The target is phosphonopyruvate decarboxylase from Tumebacillus, or possibly a single domain of it.

Target sequence: MKMTDAMQAVLNRYPDALYVSTCGYISRDFYNLQDTTNNFYLLGSMGMAAPVGLGLALTHPDKTVVVLDGDGSFMMNLGIIAMITAEQPQNLVHVVLDNRMYESTGGQKPVQFENMVDVARAAGYGHAVQVRDESEFAQLDGLEGLTFVQAMIAPRTEKIGKRIHWTPQELVERFRLEPQKG

Starting minibinder sequence: NPLMELLSYLPFKSPRQLAIAALGLAKIERTFDFDFSKPPTPEDLKEFKKKFKEFGLPTDAFD

Modelled complex:
């Protein structure tokens, strides 16, 4: 499926969530799709989307937190699934937008995490699903608790949208985090 | 990855502390420059703690 179709399917199911998106085209596509004050775009530091998302889930237990991760970013910090499952945040939806399944060359697959969903489930995610098109996001309907989603993304054919215009400081100030009252 | 390297220098006692630190340091990275290529000094840790309070985040990771 297209990257933006997967993002739209997630937005339709979690319209009031806080969103953490990994750097690069994932954040840029999400910004061009629907930019709100609930969106926290990582501008660098590949591999940090899931840790930051866990921090949000633990400090905002009454909010759904969605992580929009890339397969490269997820592979950069695989150890995070052990920390996520140790904390069992019931409000975290961990989405990996996976396009490496289409990068095979000469019939050899690169080092890919083909069993990503099975590993997430075995690590202790209450729900773990693979989705290949927009209609398969119906697997999320009625699910509650810590959820992992591997969304299979086709090679990019779309034009790259506008750059994120917010300054790093503006991104922090506009993001809807209520101060925790001690 | 400088932010991941900086996290490796901090003496976290739990996954919770690491996750909260990841959130707070991601916000600090955007509000002013730090040299994340080096271990934090005691003065850096004081500034991080101050910023975490400003963000409404727990600071027990710096104790």
């Amino acid at each position: 499926m297209k990257m933006t179709d997967a993002m739209q399917a997630v937005l339709n199911r979690y319209p009031d969530a806080l969103y953490v998106s990994t750097c690069g085209y994932i954040s840029r596509d999400f910004y061009n799709l629907q930019d709100t004050t609930n969106n926290f775009y990582l501008l660098g530091s590949m591999g940090m989307a899931a840790p930051v998302g866990l921090g949000l889930a633990l400090t905002h237990p009454d909010k759904t937190v969605v992580v929009l991760d890339g397969d490269g970013s997820f592979m950069m910090n695989l150890g995070i699934i052990a920390m996520i499952t140790a904390e069992q945040p019931q409000n975290l939806v961990h989405v990996v937008l996976d396009n490496r399944m289409y990068e095979s060359t000469g019939g050899q697959k690169p080092v890919q995490f083909e069993n990503m969903v099975d590993v997430a489930r075995a690590a202790g995610y209450g729900h773990a699903v693979q989705v290949r098109d927009e209609s398969e996001f119906a697997q999320l309907d009625g699910l509650e608790g810590l959820t992992f989603v591997q969304a299979m993304i086709a090679p990019r054919t779309e034009k790259i949208g506008k750059r994120i215009h917010w300054t790093p400081q503006e991104l922090v100030e506009r993001f809807r985090l209520e101060p925790q009252k001690g | 990855n400088p932010l991941m390297e900086l996290l490796s220098y901090l003496p976290f006692k739990s996954p919770r502390q690491l996750a909260i630190a990841a959130l707070g340091l991601a916000k600090i990275e955007r509000t002013f420059d730090f040299d994340f290529s080096k271990p934090p000094t005691p003065e850096d840790l004081k500034e991080f703690k101050k910023k975490f309070k400003e963000f409404g985040l727990p600071t027990d990771a710096f104790d």

All structures and outcomes here are computational predictions, and none is an experimental measurement.

## Step 1: L23N and F55L

Against the target, L23N with F55L is predicted to make a worse binder. In the starting design, which remains the current lead, L23 of the second helix lies against the target's G55 and L56, while the binder's F55 only grazes target V172. The variant cannot be placed reliably. A polar amide probably suits the nonpolar surface at position 23 poorly, although the two edits cannot be separated.

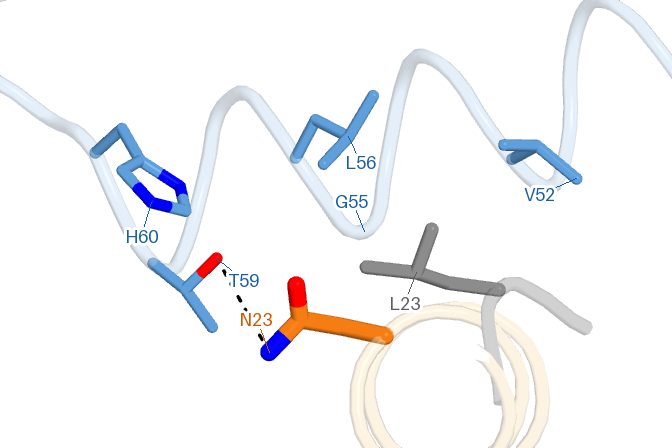
L23N near target V52, G55, L56 and T59, with the old side chain in gray, the new one in orange and target residues in blue. Only one of the repeated predictions is pictured each time, with dashes for its possible hydrogen bonds; some don't hold up in repeat predictions, and the text doesn't count them.

## Step 2: A22D

A22D is a large predicted regression from the current lead. Binder A22, also in the second helix, rests its methyl group on the target's P51, and with aspartate there no dependable complex emerges. The likely cost is that of pressing a larger, charged group against a nonpolar ring.

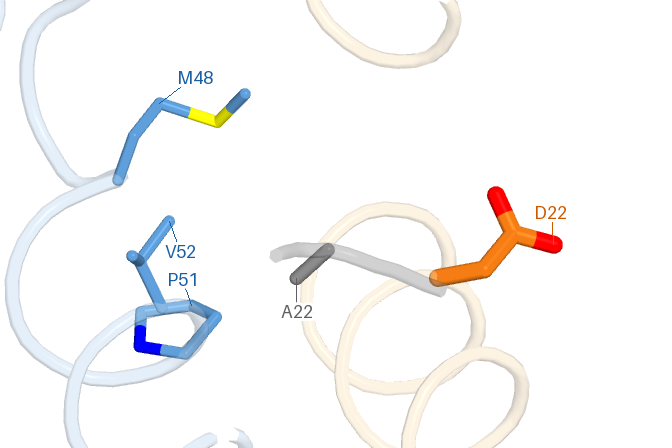
A22D beside target M48, P51 and V52.

## Step 3: K27L

For the K27L variant, the predicted affinity improves, and it becomes the current lead. Leucine keeps the lysine's contacts with target F40 and V172 and also reaches L177. Elsewhere, binder F55 settles onto V172, while binder E29 loses its hydrogen bond to target S45. Matching this hydrophobic patch with an uncharged aliphatic side chain appears to outweigh that loss.

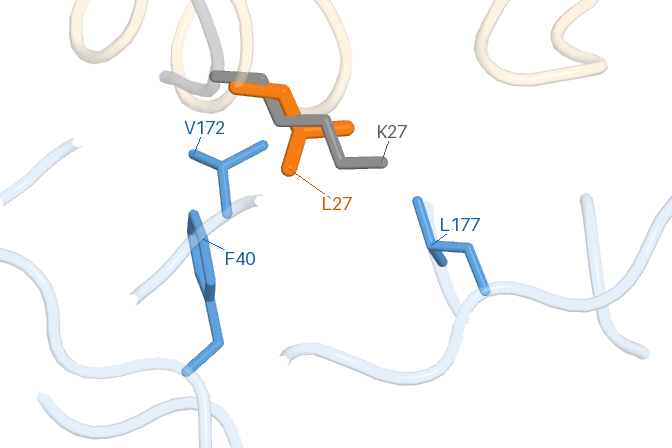
K27L with target F40, V172 and L177.

## Step 4: A19L and L27Y

A19L with L27Y makes for a much worse binder in the prediction. In the current lead, A19 of the second helix touches target L54, and L27 meets F40, V172 and L177. The variant has no trustworthy binding arrangement. Both edits add bulk, so crowding is plausible at either site.

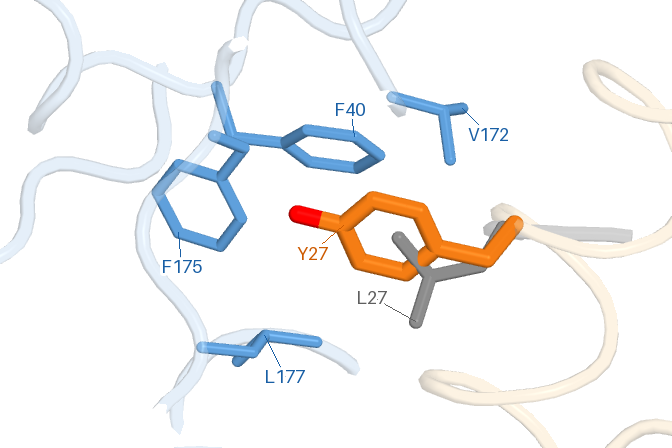
L27Y near target F40, V172, F175 and L177, with the variant laid onto the earlier design's pose.

## Step 5: R16Q

Relative to the current lead, R16Q is computed to be a large setback. Binder R16, early in the second helix, lies along target L58 and makes a backbone hydrogen bond with E87. The glutamine variant cannot be positioned with any certainty. Since glutamine could in principle keep a backbone bond, the loss more likely reflects arginine's length or its positive charge near the acidic E87.

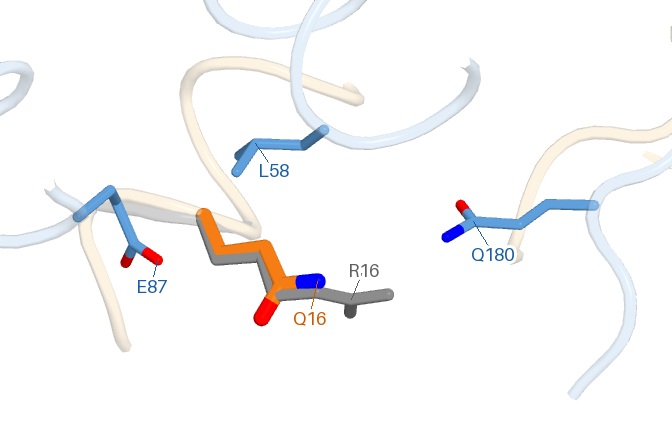
R16Q beside target L58, E87 and Q180.

## Step 6: L3D and R16K

With L3D and R16K, the predicted affinity declines. In the first helix, D3 still touches target S45 and M48, and K16 retains the arginine's contact with L58 and backbone bond with E87. The contacts therefore do not explain the decline. A carboxylate against methionine may be unfavorable, or lysine may be an imperfect substitute for arginine.

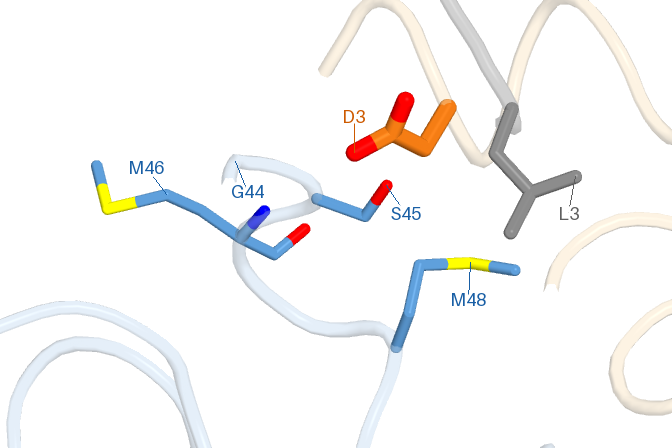
L3D near target G44, S45, M46 and M48.

## Step 7: I20F

Against the target, I20F is expected to give a worse binder. Isoleucine at this second-helix position contacts target T59, and phenylalanine extends to L58 as well. Binder M4 also gains target G47, and R16 forms a salt bridge with E87. These additions do not account for the result, though they caution against equating more contact with a better fit.

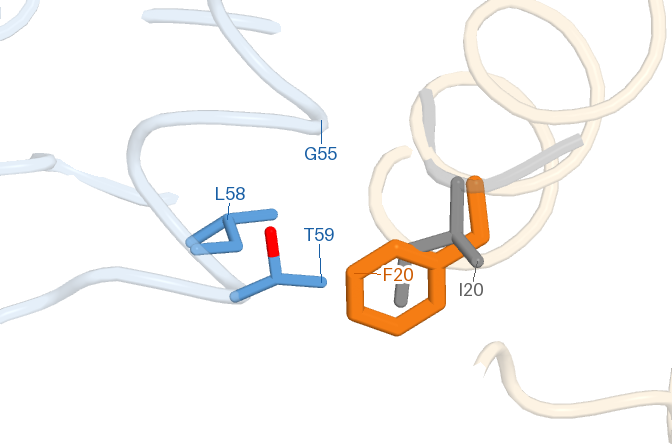
I20F alongside target G55, L58 and T59.

## Step 8: L18M and L23F

L18M with L23F is a predicted improvement and takes over as the current lead. L18 had no consistent contact in the previous lead, whereas M18 reaches target M83. F23 keeps G55 and L56 and adds V52, F175 and L177. Binder M4 and R16 also gain contact with target G47 and E87 respectively, and R30 gains a backbone hydrogen bond with Q169. The aromatic ring seems to fill a hydrophobic hollow that leucine only partly occupied, but flexible methionine may contribute too, and neither edit is tested alone.

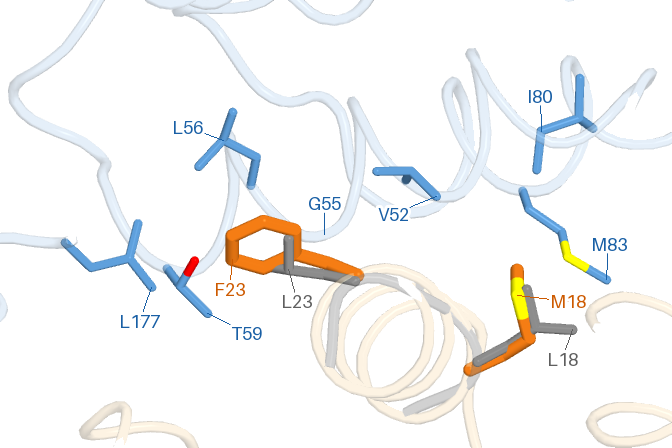
L23F and L18M among target V52, G55, L56, I80, M83 and L177.

## Step 9: I20A and F55Y

For the I20A and F55Y variant, the computed affinity falls sharply. A20 only skims target G55 and T59, where isoleucine sat firmly on T59. In the third helix, Y55 keeps the phenylalanine's contact with V172. A salt bridge between binder R16 and target E87 again appears without rescuing the design. Taken with I20F, this suggests that position 20 prefers an intermediate size, although the tyrosine hydroxyl could also carry a cost.

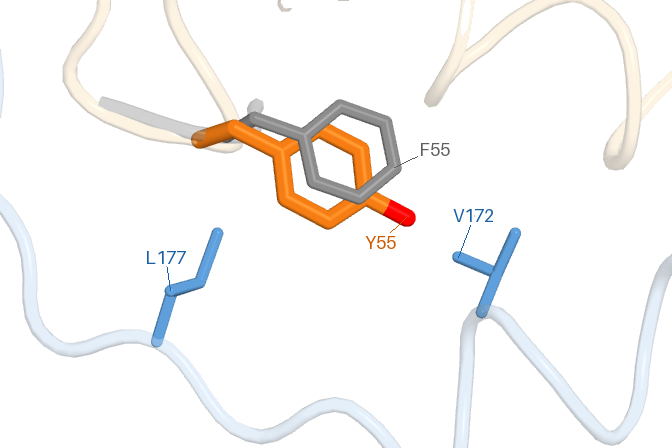
F55Y next to target V172 and L177.

## Step 10: L57T and P58E

L57T with P58E is predicted to yield a far worse binder. Both residues lie in a binder loop, where L57 contacts target T59 and P58 has no lasting target contact. No reliable complex is obtained. Threonine offers less nonpolar surface, and removing proline may loosen the loop, so either edit could be responsible.

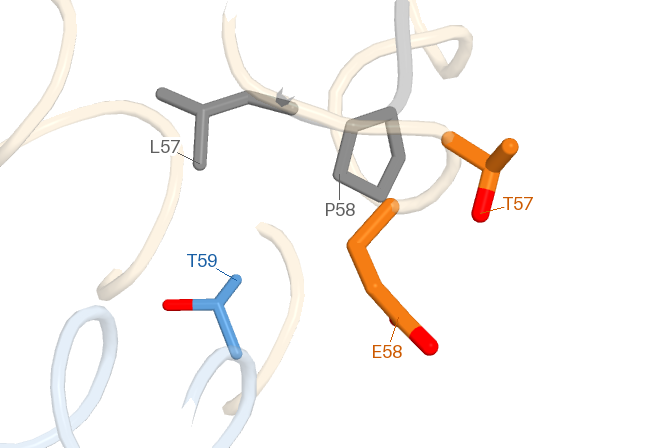
L57T and P58E near target T59, with the variant laid onto the earlier design's pose.

## Step 11: L7F and A26G

Compared with the current lead, L7F with A26G is a large predicted regression. F7, in the first helix, meets target M48 just as leucine did. A26, in the second, fits against F40 and V52, but glycine merely brushes F40. Binder F23 also loses V52, M4 loses G47, and R30 loses its bond with Q169. Glycine removes a methyl group and tends to weaken helices, which could explain this wider loosening, though L7F may share responsibility.

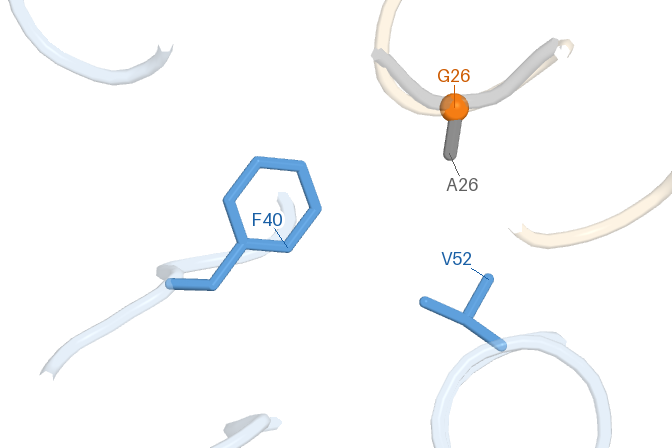
A26G facing target F40 and V52.

## Step 12: A26S and L27H

With A26S and L27H, the modelled affinity declines. S26 makes only faint contact with target F40 and V52, while H27 keeps the leucine's current partners, F40 and V172. Binder F23 gains F40, but F55 loses V172. Both edits bring polar groups to a hydrophobic patch, a likely mismatch consistent with leucine's advantage over lysine at position 27.

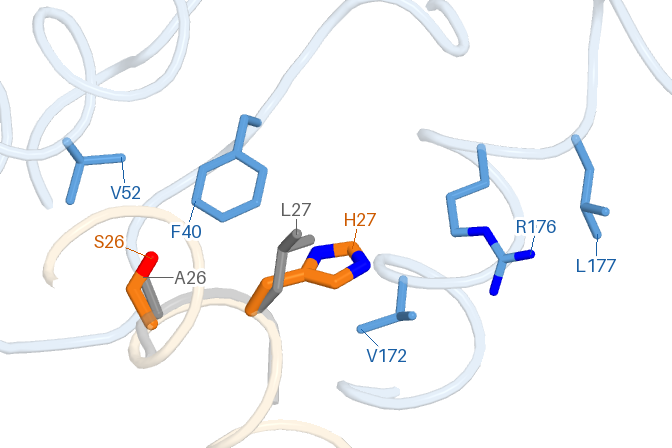
L27H and A26S near target F40, V52, V172 and L177.

## Step 13: M4A and T31I

Against the target, M4A with T31I makes for a better predicted binder, and both edits pass into the current lead. M4, in the first helix, contacted target G47, M48 and N77, whereas alanine scarcely reaches M48. In the second helix, I31 keeps the threonine's contact with V172, and A22 gains V52. Isoleucine may suit the valine better than threonine does, or the smaller residue 4 may let the binder settle. Whichever applies, the methionine's contacts are dispensable in this combination.

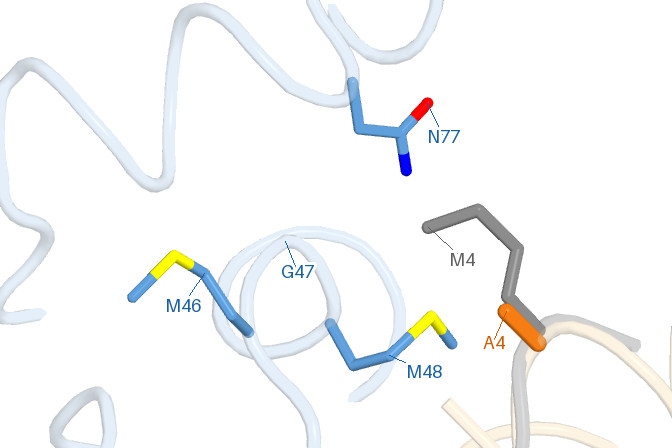
M4A near target M46, G47, M48 and N77.

## Step 14: A19K

A19K represents a large predicted step back from the current lead. Binder A19 sits against target L54, and the lysine variant has no dependable bound arrangement. Together with the variant carrying A19L, this suggests a site with little room, where burying a charge would add a further penalty.

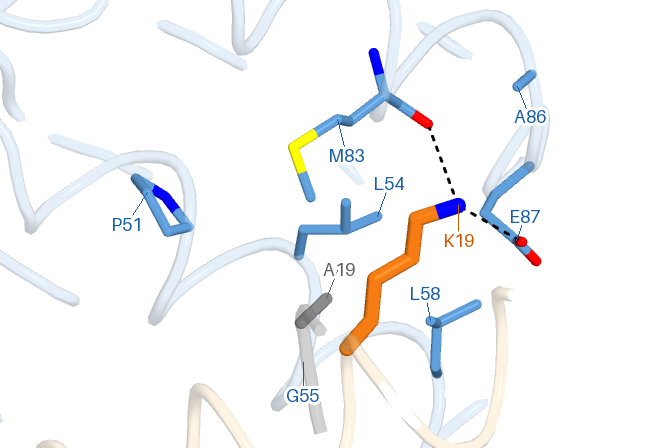
A19K among target P51, L54, G55, L58 and M83.

## Step 15: N1Y

For the N1Y variant, the predicted affinity decreases. At the binder's amino terminus, asparagine touches target S45 and hydrogen-bonds to the backbone of M46. Tyrosine gives up both interactions and instead lies against M46 and M76. The new nonpolar contact apparently fails to compensate for the lost polar anchor.

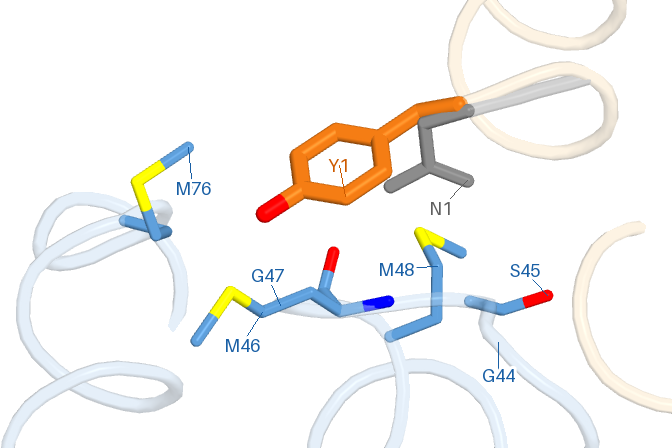
N1Y near target S45, M46 and M76.

## Step 16: I31R and L57Q

I31R with L57Q is computed to make a much worse binder. R31 leaves target V172 for Q169, and Q57 only grazes T59 and H60, where leucine rested on T59. Binder A26 picks up contact with V52, which is evidently insufficient. Each edit replaces a hydrophobic contact with a polar side chain, a plausible cause that cannot be assigned to one site.

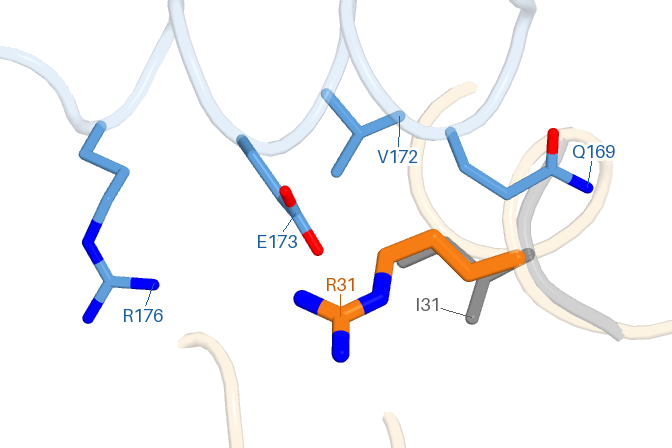
I31R near target Q169, V172, E173 and R176.

## Step 17: R16K and A19S

R16K with A19S is a large predicted regression from the current lead. K16 keeps target L58 and the backbone bond with E87, and adds packing against E87, while S19 still touches L54. Nothing in these contacts explains the loss. The serine hydroxyl may be poorly accommodated beside leucine, but R16K also featured in the decline at step 6 and is never tested alone.

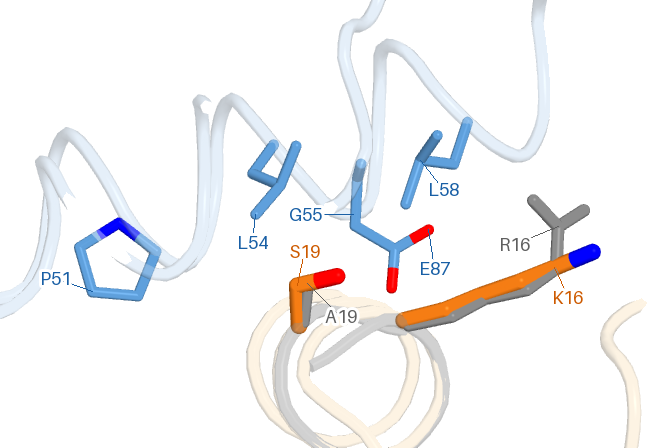
A19S and R16K with target P51, L54, G55, L58 and E87.

## What the predictions favor

The best design is the lead from step 13, which carries M4A, L18M, L23F, K27L and T31I. It is predicted to bind far better than the starting design, with a confidently modelled interface.

Final sequence: NPLAELLSYLPFKSPRQMAIAAFGLALIERIFDFDFSKPPTPEDLKEFKKKFKEFGLPTDAFD

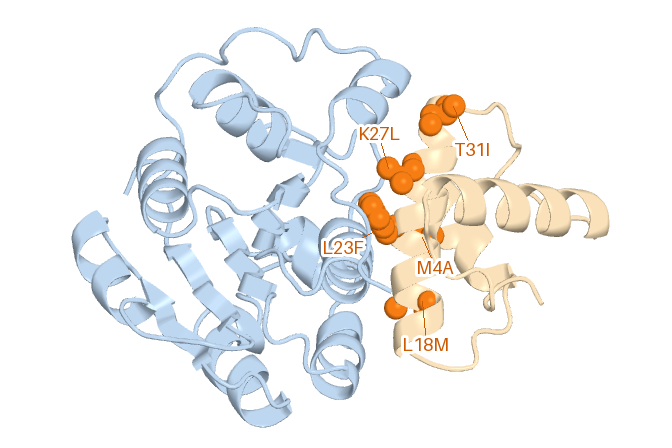
The whole final complex, with the target in pale blue, the binder in pale orange and the side chains that differ from the start as orange spheres.

The predictions favor a largely hydrophobic face on the binder's second helix. Its large side chains are F23, against target V52, G55, L56, F175 and L177, and L27, against F40, V172 and L177. They are flanked by M18 on target M83 and I31 on V172. Only leucine at 27 is shown to help on its own. Between these, alanine is preferred at 19, 22 and 26, facing target L54, P51 and F40 respectively, while the medium-sized aliphatic I20 and the loop residue L57 cover T59.

Around this core, the predictions favor keeping R16 beside target L58 and E87, and N1 bonded to the backbone of M46. L3 and L7 rest on target M48, and position 4 can be small. R30, never varied, packs against target F40, L43, P168 and V172 and makes hydrogen bonds with Y41 and Q169.

They disfavor charged or polar groups on the hydrophobic face, larger side chains at 19 and 22, an aromatic ring at 20, and replacement of R16. With less certainty, since the edits came in pairs, they also count against glycine at 26 and changes to the loop at 57 and 58.